Side-chain replacements in a minibinder against a divalent cation transporter

A tryptophan on a β-strand, with a phenylalanine nearby, gave the binding site its most distinctive feature: an aromatic patch on an otherwise largely polar surface. The target was a divalent cation transporter from Roseobacteraceae, possibly a single domain of it, and the binder was an 84-residue miniprotein. All structures and outcomes described here came from computation, not from experiment.

Target sequence: MPYAAFTTLHDAQLARDLARTVVKERLAACVQIGQVTSVFRWDGAVQEEPEFRLLFKTSAEALPNLKARALSDHPYDEPAFWAVEMDTGSDSFFDWIHTETKG

Starting binder sequence: NPPLSPEEEETEARREEIKRMKVLRKLFRPYFLRLLQRTERKHGPDSEEGKEAQEIYRRLARGQIVTRAQLDAALARAEELAAQ

Predicted structure:
Amino acid sequence: MPYAAFTTLHDAQLARDLARTVVKERLAACVQIGQVTSVFRWDGAVQEEPEFRLLFKTSAEALPNLKARALSDHPYDEPAFWAVEMDTGSDSFFDWIHTETKG
Amino acid sequence: NPPLSPEEEETEARREEIKRMKVLRKLFRPYFLRLLQRTERKHGPDSEEGKEAQEIYRRLARGQIVTRAQLDAALARAEELAAQ
Repeated sequence: MPYAAFTTLHDAQLARDLARTVVKERLAACVQIGQVTSVFRWDGAVQEEPEFRLLFKTSAEALPNLKARALSDHPYDEPAFWAVEMDTGSDSFFDWIHTETKG
Repeated sequence: NPPLSPEEEETEARREEIKRMKVLRKLFRPYFLRLLQRTERKHGPDSEEGKEAQEIYRRLARGQIVTRAQLDAALARAEELAAQ
């Protein structure tokens, strides 16, 4: 079953480096990098800052190792990483994800 | 083992810098906190100086200072604010 997994960080080069690493290591078939605006409370005040969101397209088999690599190569002290199962998708896309994440 | 390619050397260097910076940020965090508190006592938390010192501390605490040059610059600026 394929998964969409996510993390965010603030540095464009580190986002590209992590994306390249996980595709090269077959931990994700694809990583999309998007610029987002993060709005959050920190120390009692609402903050707003640009970040980069990475969307990893991966398999259930690769997900544990993807999580471990994403956390270990993440610059933040307490990075957010989360994933959701893909309920449906085109057959060739799902097949490709599984093919590209077989170890 | 054969020597690393240029791409592999960059990857290993990046991983080492990430590890080193996590250690350095943890080591310096109490000092940055003292500088923030000094700035806030002197100028107030809502002053321009206080807000800038808060931003520096937030970036350090979130792990957004990712090179030694950035850490040095942040430290110098935080010290300058606390001394004003």

In the starting model, the binder's first helix lay against the target's helical residues Asp17, Thr21, Lys24 and Asp73 and reached the loop from His74 to Asp77. Its second helix faced the target's Phe40, Trp42, Gln47, Glu49 and Glu51, and the following loop met His10 and Leu14. Each variant was built on the current lead, initially the starting design, and compared with it.

The V66T variant was predicted to bind more strongly. Valine in this binder loop had packed against the target's Leu14, and threonine did the same. A hydroxyl may suit a partly exposed position better than a methyl, but the contacts did not explain the gain. This variant became the current lead.

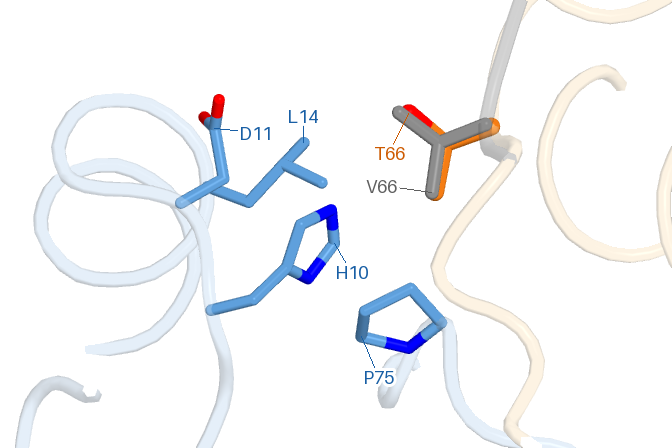
V66T near the target's His10, Asp11, Leu14 and Pro75, with the old side chain gray, the new one orange and target residues blue. Throughout, dashed lines are the polar contacts of just the one model drawn; a bond that most other predictions lack is treated as absent in the text.

Once R14N/R25E was made, the predicted interaction was severely undermined, and no reliable binding mode emerged. The binder's Arg14 had lain against the target's Asp17 and hydrogen-bonded to Thr21, while Arg25 had bonded to the Pro75 backbone and paired with Asp77. Both positive charges were removed from acidic surroundings, and glutamate may have repelled Asp77.

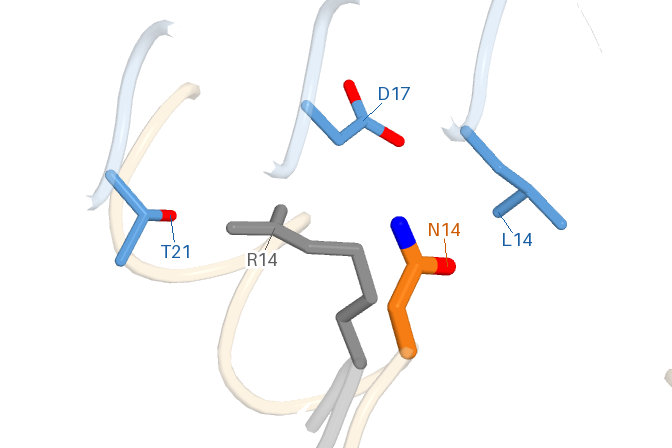
R14N laid onto the earlier design's pose, beside the target's Leu14, Asp17 and Thr21.

Due to K22V/R62N, the modelled interaction was greatly weakened, and the binder could not be placed with confidence. Its Lys22 had hydrogen-bonded to the backbone of the target's His74. Arg62 had rested on Phe40 and Trp42 while forming salt bridges with Glu49 and Glu51. The shorter, uncharged side chains presumably could not do the same work.

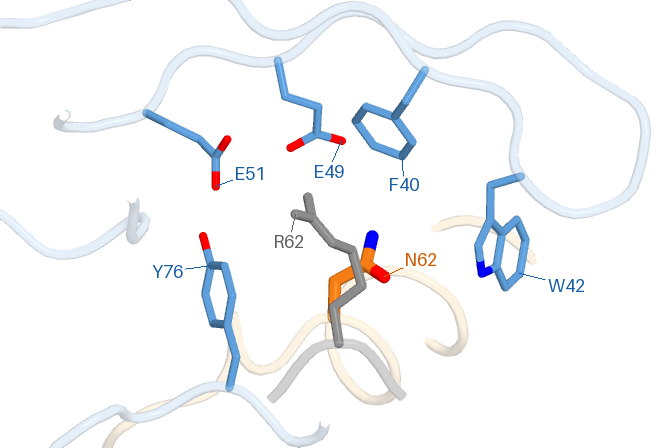
R62N with the target's Phe40, Trp42, Glu49, Glu51 and Tyr76.

The binder bearing K22M/Q64V was predicted to engage the target less tightly than the current lead. Methionine packed against the target's Pro75 but could not donate lysine's hydrogen bond to His74. Valine kept the backbone bond to His10 and the packing on His10 and Tyr76, but lost glutamine's hydrogen bonds to Glu49 and Tyr76. Either replacement could have been responsible.

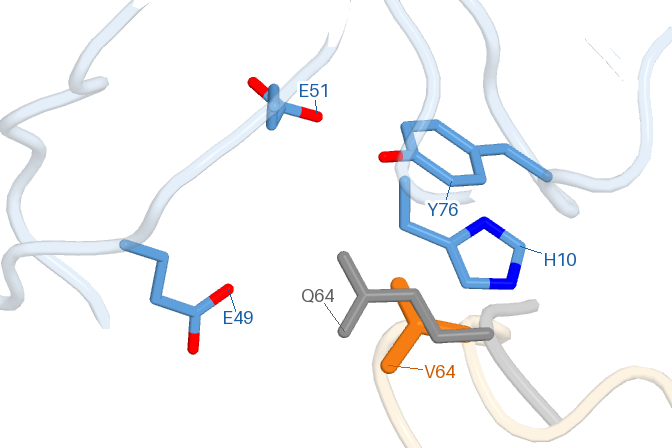
Q64V with the target's His10, Glu49, Glu51 and Tyr76.

The E7Y/G63Y variant's predicted affinity sank below that of the current lead. The binder's Tyr7 gave up a salt bridge with the target's Lys24, though it still packed there and bonded to the Thr21 backbone. Tyr63 pressed against Tyr76 and Asp77, which glycine had only grazed. Nearby, the binder's Arg58 lost its packing on Trp42 and Gln47, and Arg62 its salt bridge with Glu51, suggesting that the added bulk disturbed existing contacts.

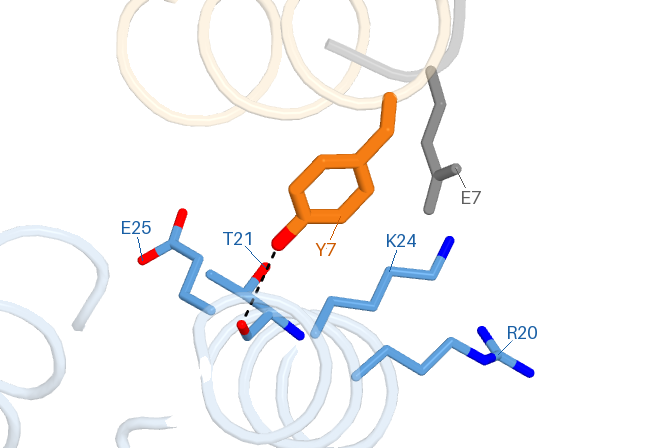
E7Y with the target's Arg20, Thr21, Lys24 and Glu25.

The I18V/R58F variant's computed affinity increased. In the first helix, valine packed against the target's Leu14 and Pro75, a more hydrophobic setting than isoleucine had found at Asp73. In the second, phenylalanine surrendered arginine's hydrogen bond to Gln47 and salt bridge with Glu49, but packed against both residues and against Phe40 and Trp42. Better nonpolar matching plausibly outweighed the lost polar bonds, although neither replacement was tested alone. Both were carried forward.

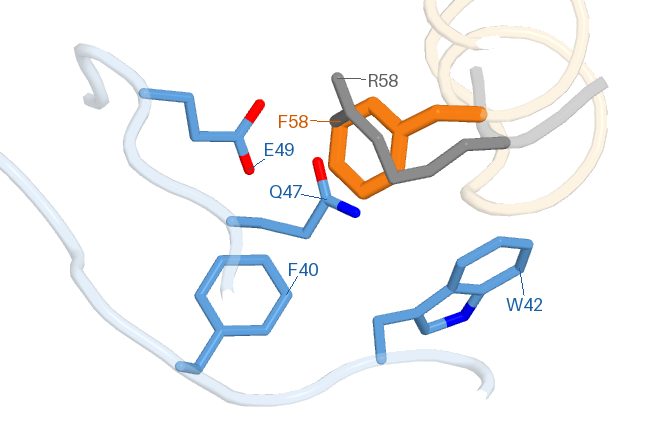
R58F with the target's Phe40, Trp42, Gln47 and Glu49.

The E8K/R14H variant was expected to bind far less strongly and yielded no dependable model of the complex. In the current lead, the binder's Glu8 paired with the target's Lys24, and Arg14 with Asp17. Lysine probably set like charges against each other, while histidine, shorter and mostly neutral, was a poor substitute for arginine.

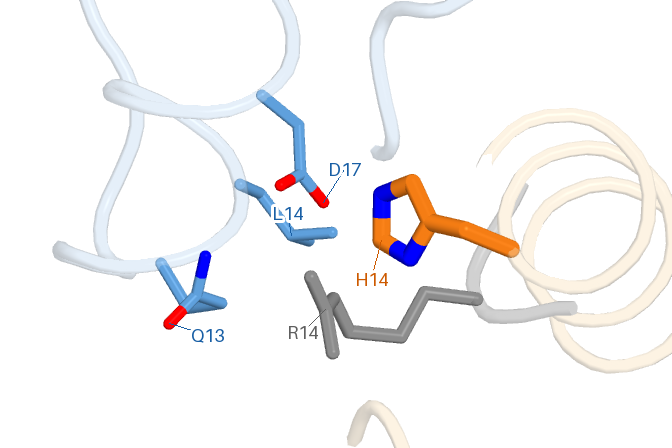
R14H laid onto the earlier design's pose, beside the target's Gln13, Leu14 and Asp17.

Once T11I/Q64M was made, the predicted interaction was strengthened. Isoleucine lost threonine's hydrogen bond to the target's Asp17 but packed against both Asp17 and Arg20, whose carbon chains can support a nonpolar neighbour. Methionine retained the backbone bond and packing at His10 while releasing Glu49 and Tyr76, and the binder's Arg62 lost its salt bridge with Glu49. The added packing may have compensated for these losses. This variant became the current lead.

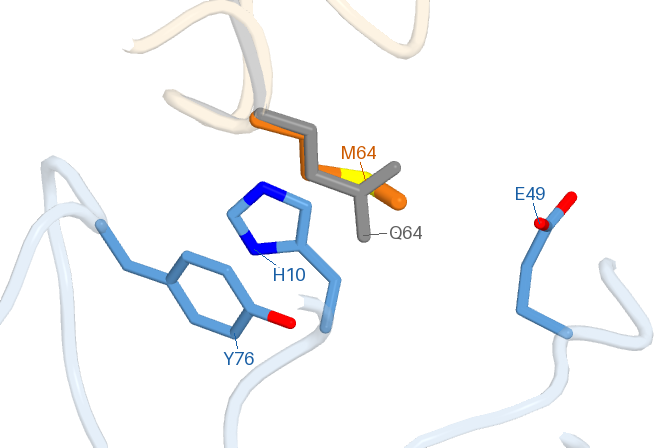
Q64M with the target's His10, Glu49 and Tyr76.

Due to Y57A/R62E, the modelled interaction was badly undermined, leaving no trustworthy pose. Alanine removed the binder ring that had packed on the target's Trp42. Glutamate replaced an arginine that lay against Phe40 and Tyr76 and paired with Glu51, probably turning attraction into repulsion.

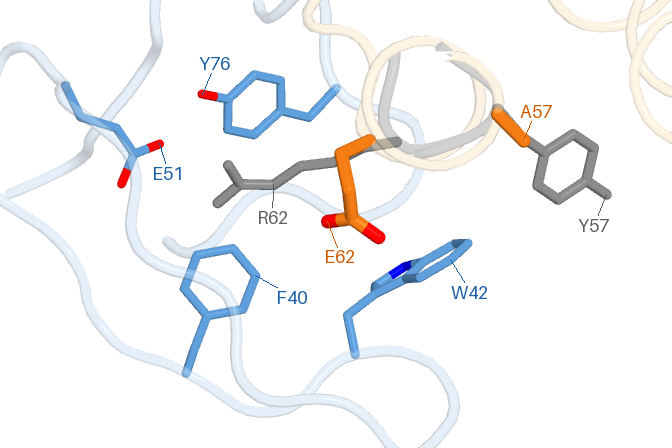
R62E and Y57A laid onto the earlier design's pose, beside the target's Phe40, Trp42, Glu51 and Tyr76.

The binder bearing E7D/Q37E was predicted to engage the target about as tightly as the current lead. The binder's Glu7 by now paired with the target's Arg20, and aspartate kept that salt bridge while losing the accompanying packing. Binder position 37 made no lasting contact in either form. Neither replacement was retained.

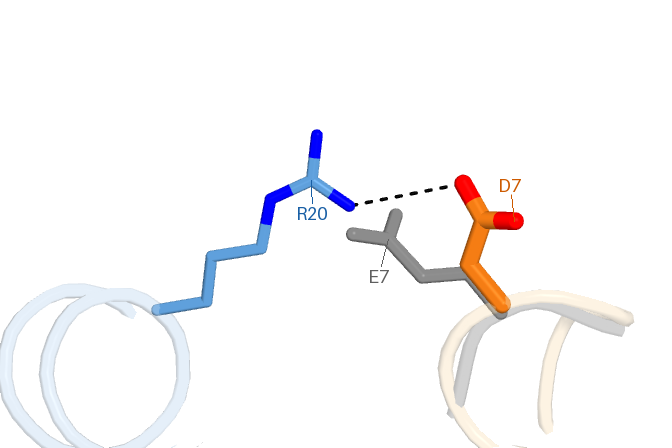
E7D with the target's Arg20.

The E48P/M64Q variant's predicted affinity stayed level with that of the current lead, which was kept. Binder position 48 had no stable contact with the target. Restoring Gln64 recovered its hydrogen bonds to the target's Glu49 and Tyr76, along with the salt bridge from the binder's Arg62 to Glu49, without evident benefit. This hinted that Ile11 had contributed more than Met64 to their joint gain, although the proline complicated the comparison.

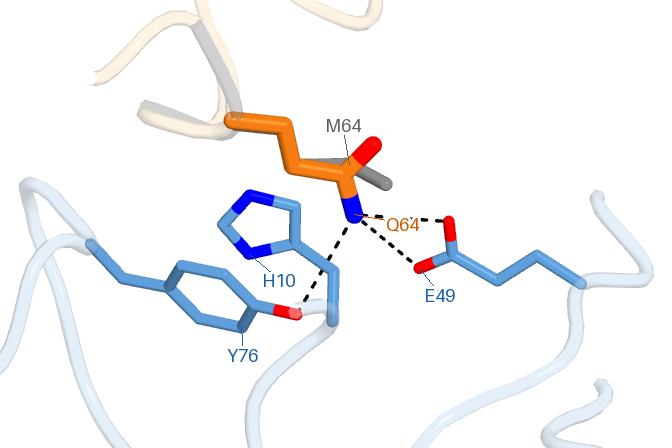
M64Q with the target's His10, Glu49 and Tyr76.

The E7D variant's computed affinity was maintained. On its own, aspartate again preserved the salt bridge with the target's Arg20, so side-chain length seemed to matter little while the charge remained. The current lead kept glutamate.

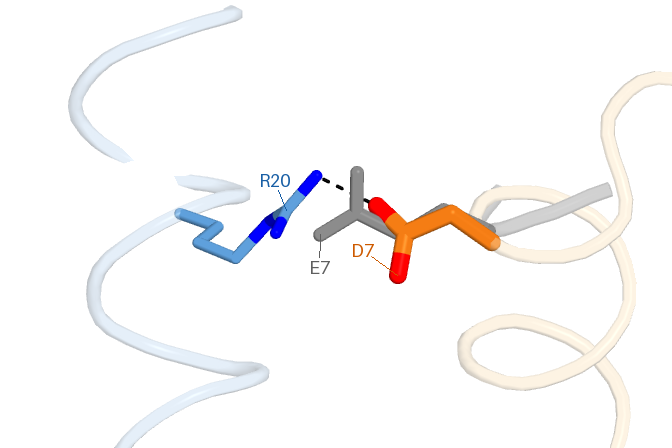
E7D as a single replacement, beside the target's Arg20.

The K22A/F58Y variant was predicted to bind less strongly. Alanine lost lysine's hydrogen bond to the target's His74 backbone and its packing on Pro75, whereas tyrosine touched the same residues as phenylalanine had. The contacts therefore pointed to binder position 22, though a cost from the added hydroxyl could not be excluded.

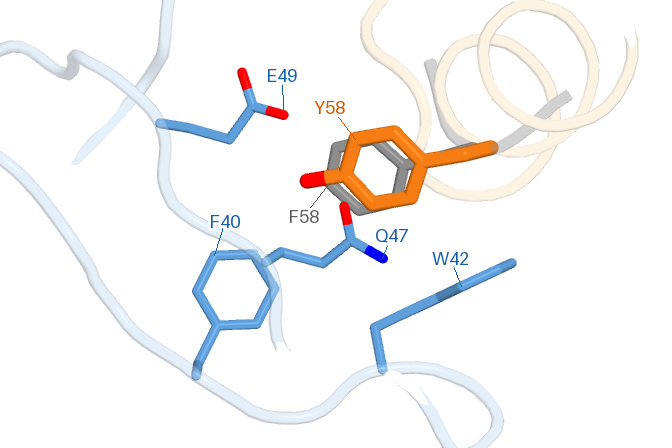
F58Y with the target's Phe40, Trp42, Gln47 and Glu49.

Once R15K/K22Y was made, the modelled interaction was sharply weakened. The binder's Lys15 reproduced arginine's hydrogen bond to the target's Thr21 and salt bridge with Asp73, and likewise sat near the positive Arg69. Tyr22, however, left His74 and Pro75 to lie against Asp77. That change seemed the likelier cause, and a new salt bridge from the binder's Lys26 to Asp77 did not make up the loss.

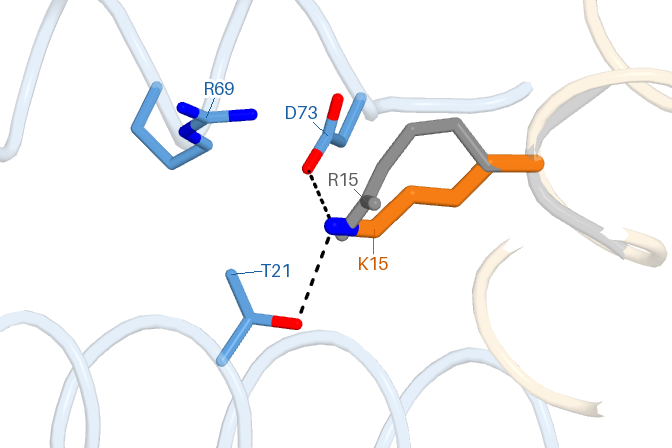
R15K with the target's Thr21, Arg69 and Asp73.

Due to K22I/R62K, the predicted interaction was severely undermined. Isoleucine scarcely reached the target's His74 and Pro75. The binder's Lys62 kept the packing on Tyr76 and the main-chain bond with Asp77, but lost Phe40 and the salt bridge with Glu51. Positive charge alone apparently did not reproduce arginine's contacts, though the simultaneous loss of Lys22 obscured the cost.

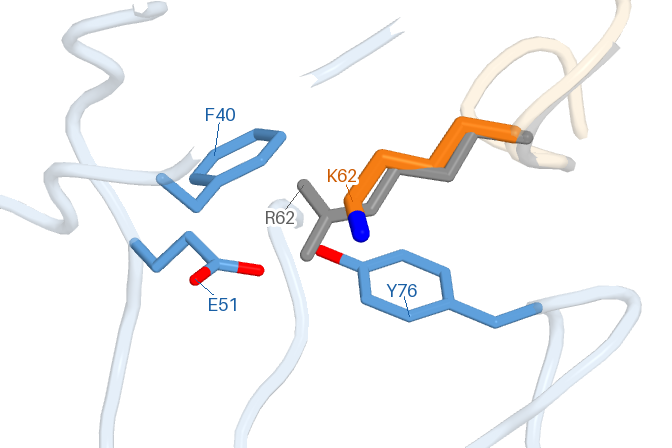
R62K with the target's Phe40, Glu51 and Tyr76.

The binder bearing R62H was expected to engage the target less tightly than the current lead. Histidine still packed against the target's Phe40 and Tyr76, but the salt bridge with Glu51 and the main-chain bond with Asp77 disappeared. This single replacement isolated the value of Arg62 and suggested that its long, flat, charged side chain supplied polar contacts that a ring could not.

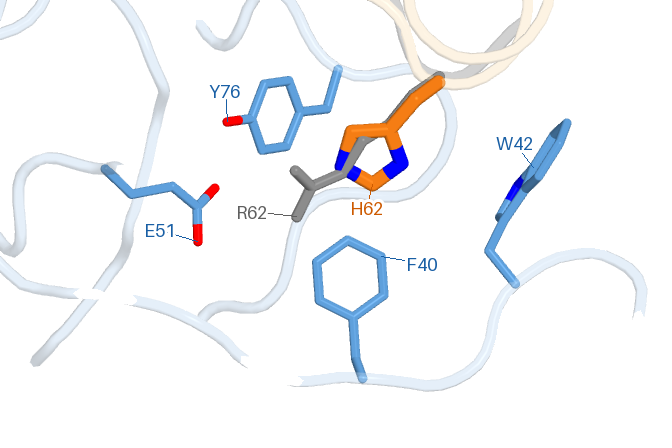
R62H with the target's Phe40, Trp42, Glu51 and Tyr76.

The L27E variant's predicted affinity stayed about level with that of the current lead. Neither leucine nor glutamate at this first-helix position touched the target persistently, which was consistent with the lack of effect. The replacement was not adopted.

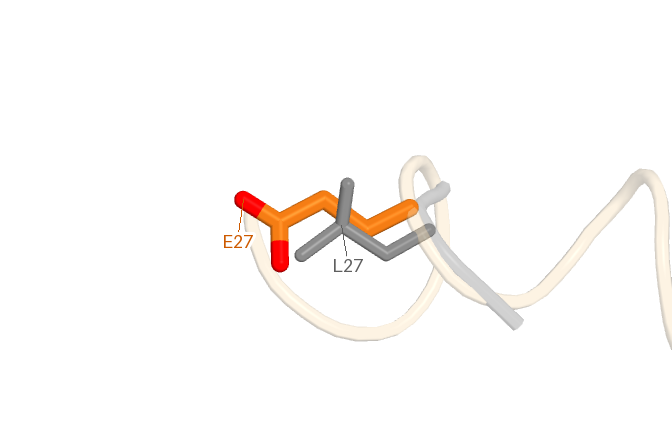
L27E, with no target residue close enough to be drawn.

The best design overall carried T11I/I18V/R58F/Q64M/V66T. It was predicted to bind far better than the starting design, and its interface was modelled with confidence.

Final binder sequence: NPPLSPEEEEIEARREEVKRMKVLRKLFRPYFLRLLQRTERKHGPDSEEGKEAQEIYFRLARGMITTRAQLDAALARAEELAAQ

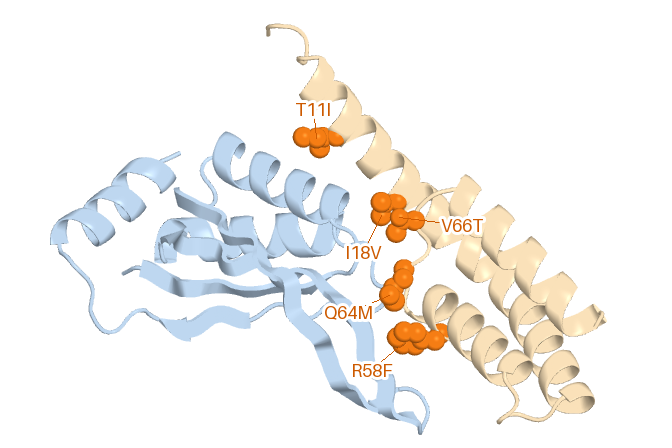
The final complex, with the target pale blue, the binder pale orange and side chains that differ from the start shown as orange spheres.

Taken together, the predictions favored nonpolar packing framed by complementary charges. They favored aromatic side chains at binder positions 57 and 58 against the target's Trp42 patch, valine at 18 against Leu14 and Pro75, isoleucine at 11 against Asp17 and Arg20, and threonine at 66 beside Leu14. Position 64 bonded to His10 through its backbone and appeared to accept methionine or glutamine. Among the charged positions, arginine at 62, bridging Phe40, Tyr76 and Glu51, had the most direct support. Lysine at 22 also appeared important, since every variant that removed its bond to the His74 backbone fared worse, although each carried a second replacement. With the same caveat, the predictions favored keeping arginines at 14, 15 and 25 opposite Asp17, Asp73 and Asp77, and acidic residues at 7 and 8 opposite Arg20 and Lys24. They argued against reversing these charges, shortening the basic side chains, or placing bulky rings at 7, 22 and 63.